Side-chain recognition between a minibinder and a bacterial TOBE domain

The target was a bacterial TOBE domain-containing protein.

Target sequence: MKVSTRNQLKGTISAVYEGAINSEIEISISESVKIVAVITNGAVKNLDLKVGSTAYALIKSSNVIIGIDFPKISARNIFAGRIISITEGVVNDEIELTLGNGITITAIITKTSVKNLELSVGKEAYAIVKASSVIVGVDD

Starting minibinder: MIKILELRKYKDGGFILFFKSEEVKAVGYLEVNFKDGKWILLLRFFIINDKGKSIKKKSLEIELSEKEYEDVKNNPKKWADILFKYVLNQ

Predicted complex (target, then binder):
Amino acid sequence: MKVSTRNQLKGTISAVYEGAINSEIEISISESVKIVAVITNGAVKNLDLKVGSTAYALIKSSNVIIGIDFPKISARNIFAGRIISITEGVVNDEIELTLGNGITITAIITKTSVKNLELSVGKEAYAIVKASSVIVGVDD
Amino acid sequence: MIKILELRKYKDGGFILFFKSEEVKAVGYLEVNFKDGKWILLLRFFIINDKGKSIKKKSLEIELSEKEYEDVKNNPKKWADILFKYVLNQ
Repeated sequence: MKVSTRNQLKGTISAVYEGAINSEIEISISESVKIVAVITNGAVKNLDLKVGSTAYALIKSSNVIIGIDFPKISARNIFAGRIISITEGVVNDEIELTLGNGITITAIITKTSVKNLELSVGKEAYAIVKASSVIVGVDD
Repeated sequence: MIKILELRKYKDGGFILFFKSEEVKAVGYLEVNFKDGKWILLLRFFIINDKGKSIKKKSLEIELSEKEYEDVKNNPKKWADILFKYVLNQ
């Protein structure tokens, strides 16, 4: 599978909760990292998503929010990590966070936000992703 | 030489050791995972500039024997220091 999202996290579907229009999908990436996606029931059917299937959580780096403290917000995906890379761009910086277990998440953050939050390599931080922002992919 | 920032142990016997080097201005980690029946060591670090931003990435991945796994588990700083110097000179 070839996609343009910067974050492509392979895992196993551990739960599917069907709602009226949308389903909540839990994808186990590792023992300590589980990603929640909310997608349409049609997508679940079209991709044949079921417990035990291999799936990918696909997350655009622009949809990753970086926090310096554990937030009290409605986003379902909040991962504790450590900043291991800040790559300078023209308008934005690229932040790479390790979550452990060989898992990293990349975020695109404005230079102003990096400065205001005092982000630097080595600092503890949280990656925050809305469940509706997670794209689910499969192998064919 | 490196300074340890954090050692985090996993339930399966793996772990991750976060470190920095002020001498080279680098931040990185040594992580040991059990993957597909094998112990895999990943060393990864970034050379950083005066603003704390990454300018170069270096990494090494090796498979550990059972004996090597036991040694790195008990001596993670020693292994990180040795491998950091090795990879830095590549």

Every structure and every effect on binding described here was computed, and none was measured.

The first round made the replacements Y29H/F46M/I62K, in the binder's third, fourth and fifth strands, and the result ranked far higher than the starting design. The start could not be placed reliably on the target, whereas now H29 lay against target I84 and M46 against target S85 and V121. K62 made no lasting contact. Trading two bulky aromatic rings for a smaller ring and a flexible chain may have let the strands settle against the target, though no single replacement could be credited. This design became the current lead.

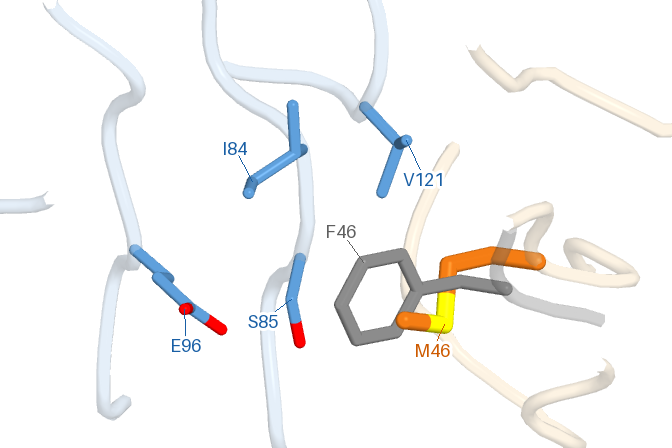
F46M beside target I84, S85, E96 and V121, with the old side chain in gray, the new one in orange and target residues in blue. The close-ups each come from a single predicted structure, whose polar contacts are dashed; the text counts only contacts that most of the models share.

K20E, in the binder's second strand, scored above the current lead and took its place. Neither the lysine nor the glutamate held a contact with the target, so contacts did not explain the gain. The charge reversal may have eased repulsion within a lysine-rich binder.

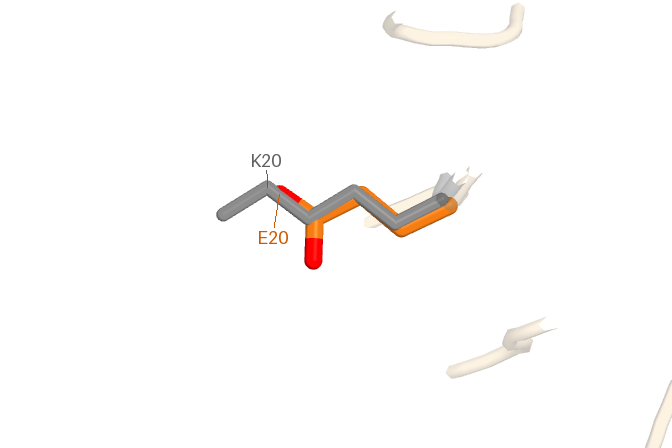
K20E, with no target residue near enough to be drawn.

With Y10R/K11P/R44E, computed binding went down sharply, and no dependable complex emerged. Y10, in the binder's first strand, had rested on target G100 and N101 and hydrogen-bonded to the N101 backbone. Binder K11, in the following loop, had leaned on target E31, and R44, in the fourth strand, had formed a salt bridge with target E96. Losing the ring, stiffening the loop with proline and setting one acid opposite another were all plausible causes.

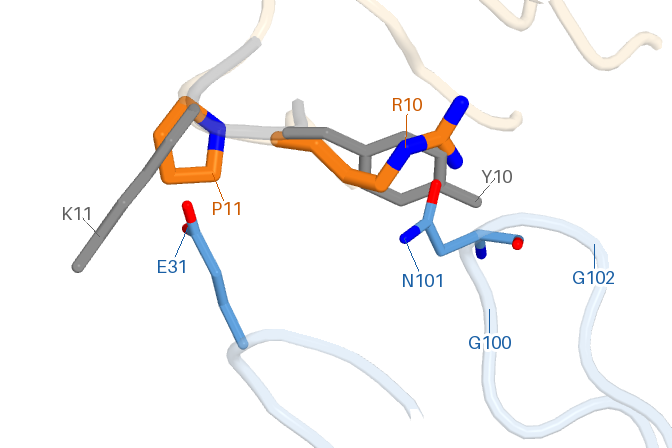
Y10R and K11P with target E31, G100, N101 and G102.

The next round tried E22D/R44E/K53R, which ranked lower than the current lead, though it still gave a modelled complex. Binder loop position 22 had no stable contact in either form. E44 lost the salt bridge to target E96 and only grazed target I84. In another binder loop, K53 had lain along target I86 and E88 and paired with both E88 and D93. R53 kept the packing and the E88 bridge, lost D93 and gained a hydrogen bond to the backbone of target L119. The two missing salt bridges suggested that poorer charge matching lay behind the decline.

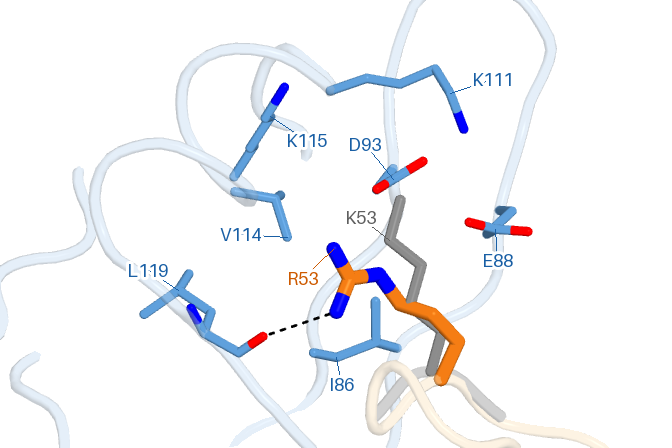
K53R with target I86, E88, D93, K111, V114, K115 and L119.

K11Q/V27T/I48L scored far below the current lead and left the binder's placement uncertain. Binder V27 and I48, on the third and fourth strands, had both pressed against target V121. Threonine put a hydroxyl into this nonpolar cluster, and leucine moved the branch point of the side chain, while glutamine removed the positive charge beside target E31. Any of the three could have mattered.

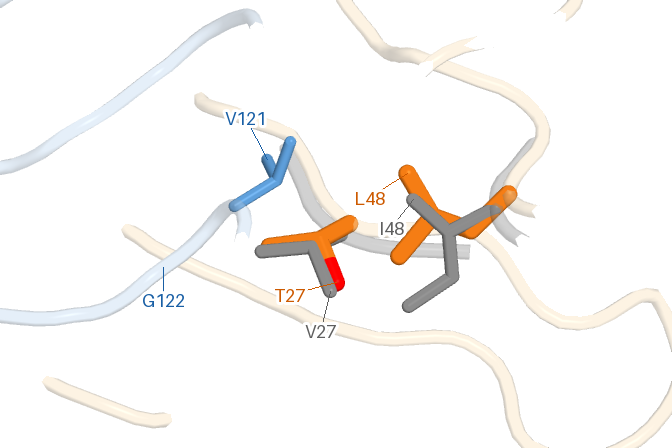
V27T and I48L with target V121 and G122.

The single replacement D12E ranked far worse, with no trustworthy arrangement of the two chains. The binder's loop aspartate had only brushed target E31, so its contacts hardly accounted for so large an effect. One extra methylene may have brought the two negative charges closer, or the loop may have relied on aspartate, which suits tight turns, for its shape.

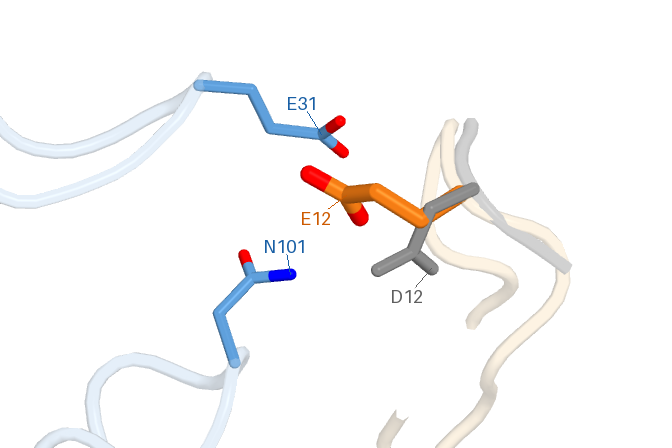
D12E laid onto the earlier design's pose, with target E31 and N101.

Computed binding also went down steeply with I48S, and the binding mode became undefined. This round isolated one of the fourth-strand side chains covering target V121. Serine is too small and polar to bury a valine as isoleucine does, so the result suggested that this hydrophobic contact was a main support of the interface.

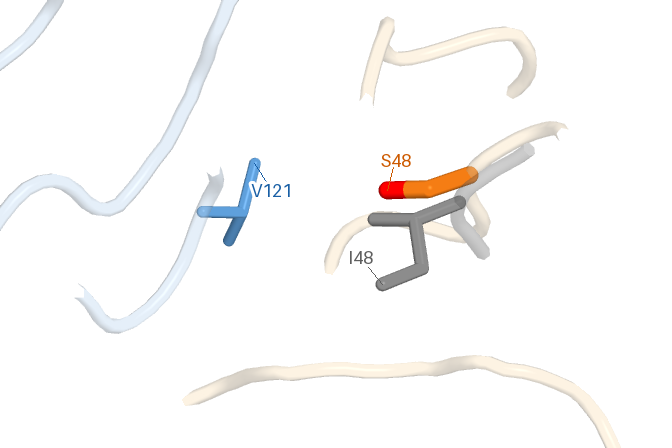
I48S with target V121.

L5A/K53Y/S54Y ranked far below the current lead and could not be docked with confidence. L5, in the binder's first strand, had made only glancing contact with target R82, but the two loop residues had been closely engaged. Binder K53 had paired with target E88 and D93, which a neutral tyrosine cannot do. Binder S54 had hydrogen-bonded to the backbone of target I86 through both its main chain and its side chain. Two large rings probably fitted this closely held loop poorly, although their effects were not separated.

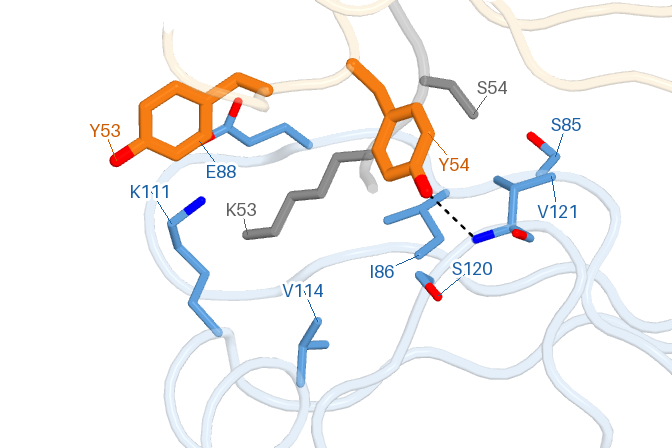
S54Y and K53Y with target S85, I86, E88, K111, V114, S120 and V121.

Y10L, made alone, scored far lower and gave no settled complex. The binder's tyrosine had offered a flat face to target G100 and N101 and a hydrogen bond to the N101 backbone. Glycine leaves the main chain exposed, where a ring can lie close. Leucine kept hydrophobic bulk but had neither the flat face nor the hydroxyl, so bulk alone appeared insufficient.

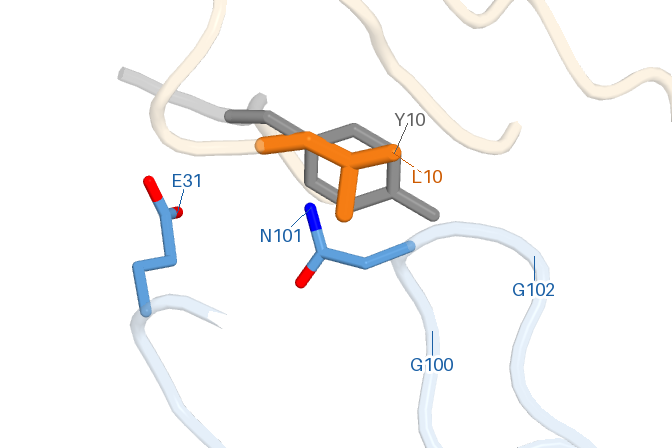
Y10L laid onto the earlier design's pose, with target E31, G100, N101 and G102.

For D12N/F18N/E31L, the design ranked much worse and its position on the target was unresolved. F18, in the binder's second strand, had lain against target R82 and T98, a surface that the small, polar asparagine would cover poorly. The binder's own E31, in the third strand, had hydrogen-bonded to the backbone of target N101 and G102, which a leucine side chain cannot do. N12 removed a negative charge near target E31, but any benefit was hidden among the other changes.

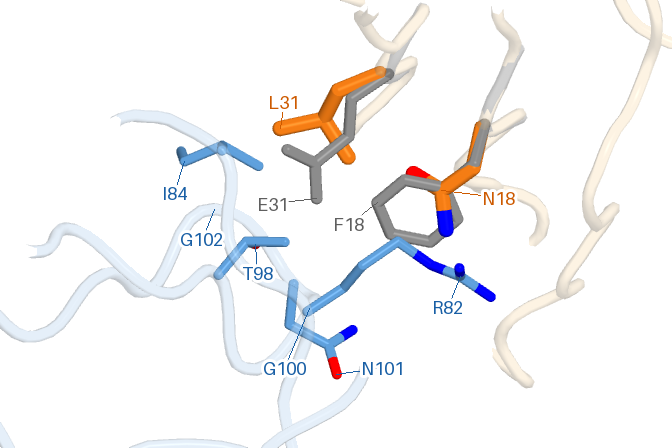
F18N and E31L laid onto the earlier design's pose, with target R82, I84, T98, G100, N101 and G102.

I82A, in the binder's second helix, ranked about level with the current lead and was not retained. Neither side chain engaged the target, and the binder seemed to tolerate the smaller one.

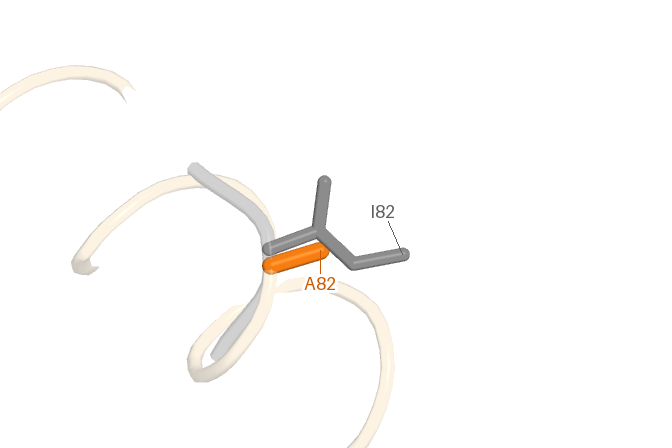
I82A, with no target residue near enough to be drawn.

S21Q left computed binding essentially unchanged, and the current lead stood. This position in the binder's second strand had no persistent target contact as serine or glutamine, consistent with one polar residue substituting for another outside the interface.

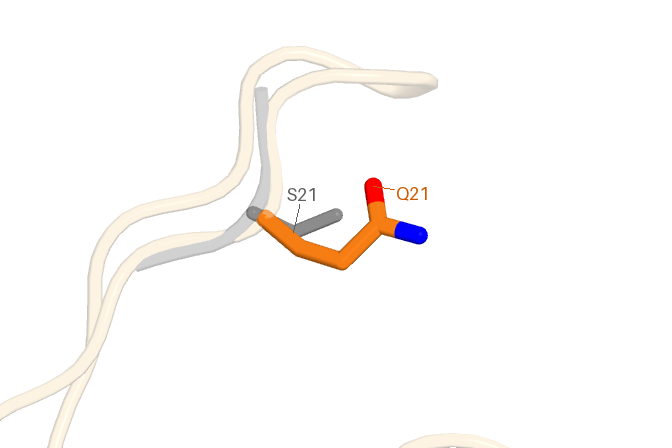
S21Q, with no target residue near enough to be drawn.

The combination Y10I/I16M/F18L ranked far lower, without a credible pose. It removed two aromatic rings from the binder, the one at target G100 and N101 and the one at target R82 and T98. I16, in the binder's second strand, had only skimmed target T98. Given the result for Y10L, losing the tyrosine might have been enough, so little could be concluded about the other two replacements.

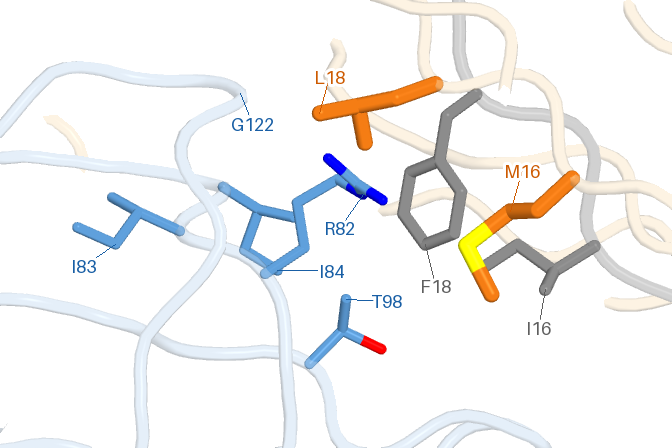
F18L and I16M with target R82, I83, I84, T98 and G122.

R8K/S21Q/I82A scored above the current lead, and all three replacements were carried forward. R8, in the binder's first strand, had lightly touched target L99 and G100, whereas K8 kept no regular contact. Binder positions 21 and 82 remained out of contact. Since S21Q and I82A had each been neutral alone, the gain may have come from R8K or from the combination. No new contact at these positions explained it.

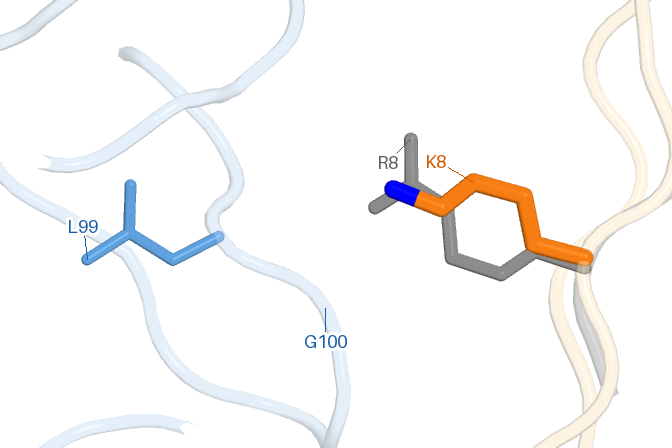
R8K with target L99 and G100.

Under K11M/V27K/E31K, computed binding went far down and the complex was no longer well defined. Methionine removed the binder's positive charge beside target E31, and K27 brought a charge to the nonpolar contact with target V121. At binder position 31, glutamate had hydrogen-bonded to the backbone of target N101 and G102. A carboxylate accepts hydrogen bonds from backbone amides, whereas lysine can only donate them. Each change thus offered a possible reason for the loss.

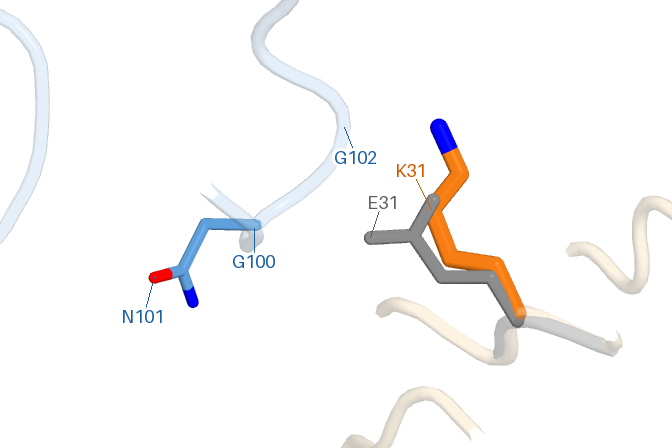
E31K laid onto the earlier design's pose, with target G100, N101 and G102.

F18V/I48V/S54T ranked much lower than the current lead, and no reliable placement was found. The valines reduced the binder surface available to target R82 and T98 at position 18 and to target V121 at position 48. Threonine kept the hydroxyl of binder S54 but added a methyl group where the loop met the backbone of target I86. Two of these replacements were conservative, yet the set apparently spoiled a close fit.

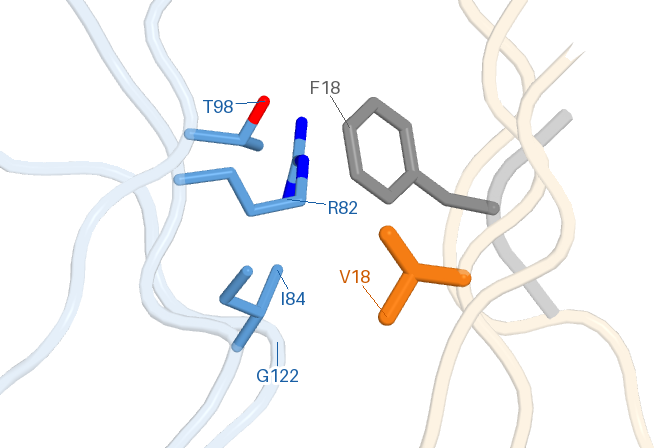
F18V with target R82, I84, T98 and G122.

Y10N scored far below the current lead, again with an uncertain binding mode. Asparagine can form hydrogen bonds, but it is short and lacks the ring that had covered target G100 and N101. Since leucine had fared similarly, binder position 10 seemed to need the reach and flat surface of tyrosine, perhaps together with its hydroxyl.

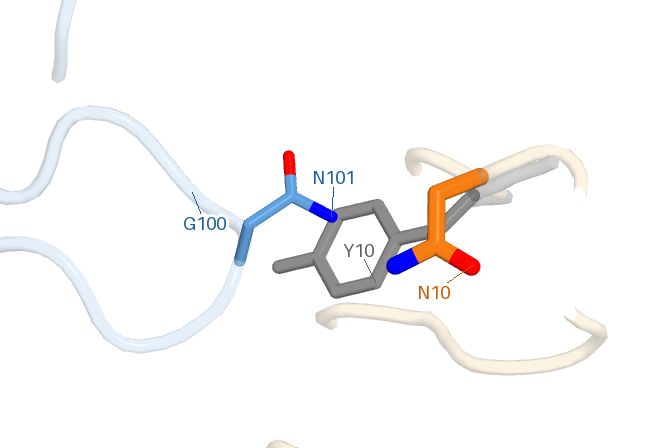
Y10N laid onto the earlier design's pose, with target G100 and N101.

The replacements F18W/N33Q/G52Y ranked far worse and produced no convincing complex. All three enlarged binder residues already touching the target. F18 had met target R82 and T98, while N33, in the third strand, had lain against target N101 and hydrogen-bonded to the G102 backbone. G52, in a loop, had shared a main-chain hydrogen bond with target V121. Glycine permits close approach and backbone angles that tyrosine disfavors, so crowding or loop distortion was plausible, though the individual contributions were unknown.

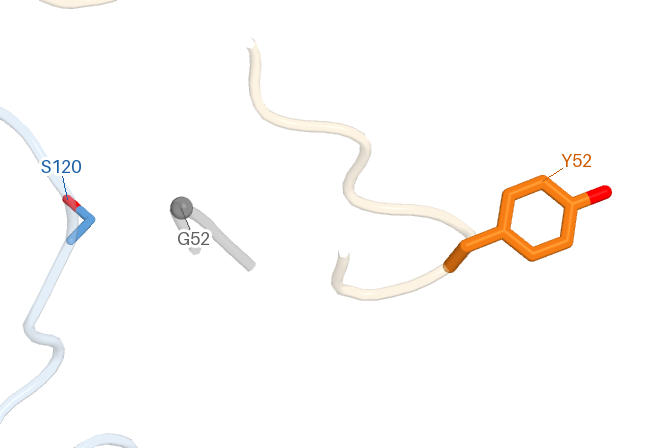
G52Y laid onto the earlier design's pose, with target S120.

M46V, in the binder's fourth strand, ranked higher than the current lead and replaced it. Methionine had touched target S85 and V121, and valine kept only the V121 contact. Elsewhere, binder K57 in the fifth strand gained a hydrogen bond to target T87. A compact, β-branched residue favors strand geometry and may have let the neighboring strand sit closer, in keeping with the earlier gain when phenylalanine left this position.

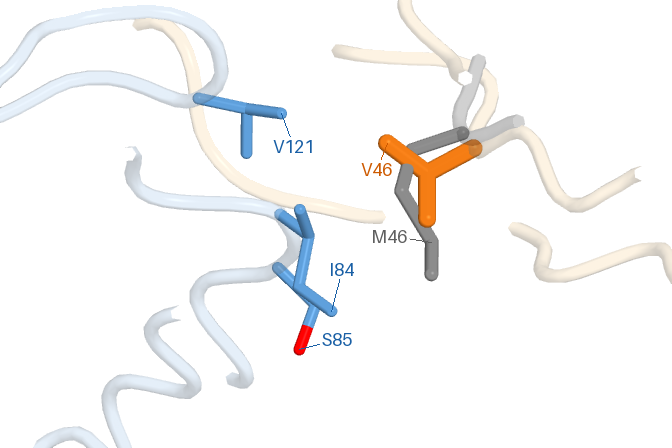
M46V with target I84, S85 and V121.

This design was the best overall. It carried R8K/K20E/S21Q/Y29H/F46V/I62K/I82A, ranked far above the start and had a confidently predicted interface.

Final minibinder: MIKILELKKYKDGGFILFFEQEEVKAVGHLEVNFKDGKWILLLRFVIINDKGKSIKKKSLEKELSEKEYEDVKNNPKKWADALFKYVLNQ

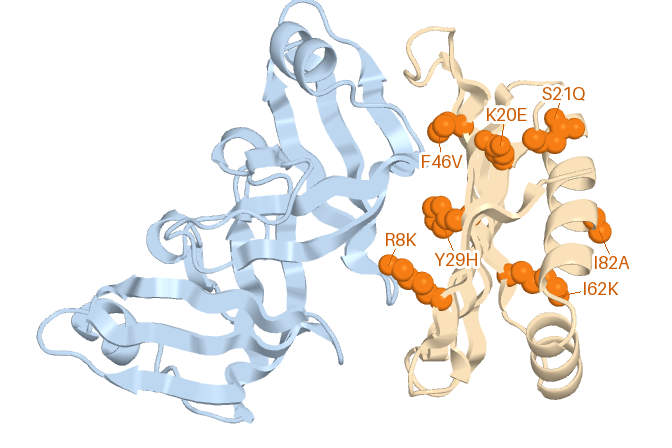
The whole final complex, with the target in pale blue, the binder in pale orange and the side chains that differ from the start as orange spheres.

The predictions favored a binder that surrounded target V121 with branched hydrophobic side chains, here V27, V46 and I48, and offered a tyrosine at position 10 to target G100 and N101. Single replacements supported tyrosine at 10, isoleucine at 48 and valine at 46 most directly. They also favored aspartate over glutamate at binder position 12, despite the like charge of target E31 nearby, and glutamate over lysine at position 20, outside the interface.

The other preferences rested on modelled contacts and grouped replacements. Binder F18 covered target R82 and T98, and H29 met target I84. Binder E31 and N33 supplied polar groups to the target backbone at N101 and G102, while the small loop residues G52 and S54 bonded to the backbone of target V121 and I86, with K57 reaching target T87. Charges were largely complementary, with binder R44 at target E96, K53 at target E88 and D93, K11 beside target E31, and E6 at target R82, though also near target E124. The changes to avoid, by these predictions, were losing the ring at position 10, placing polar residues against target V121, adding bulk to the loop at positions 52 to 54, and removing the positive charges that faced the target's acids.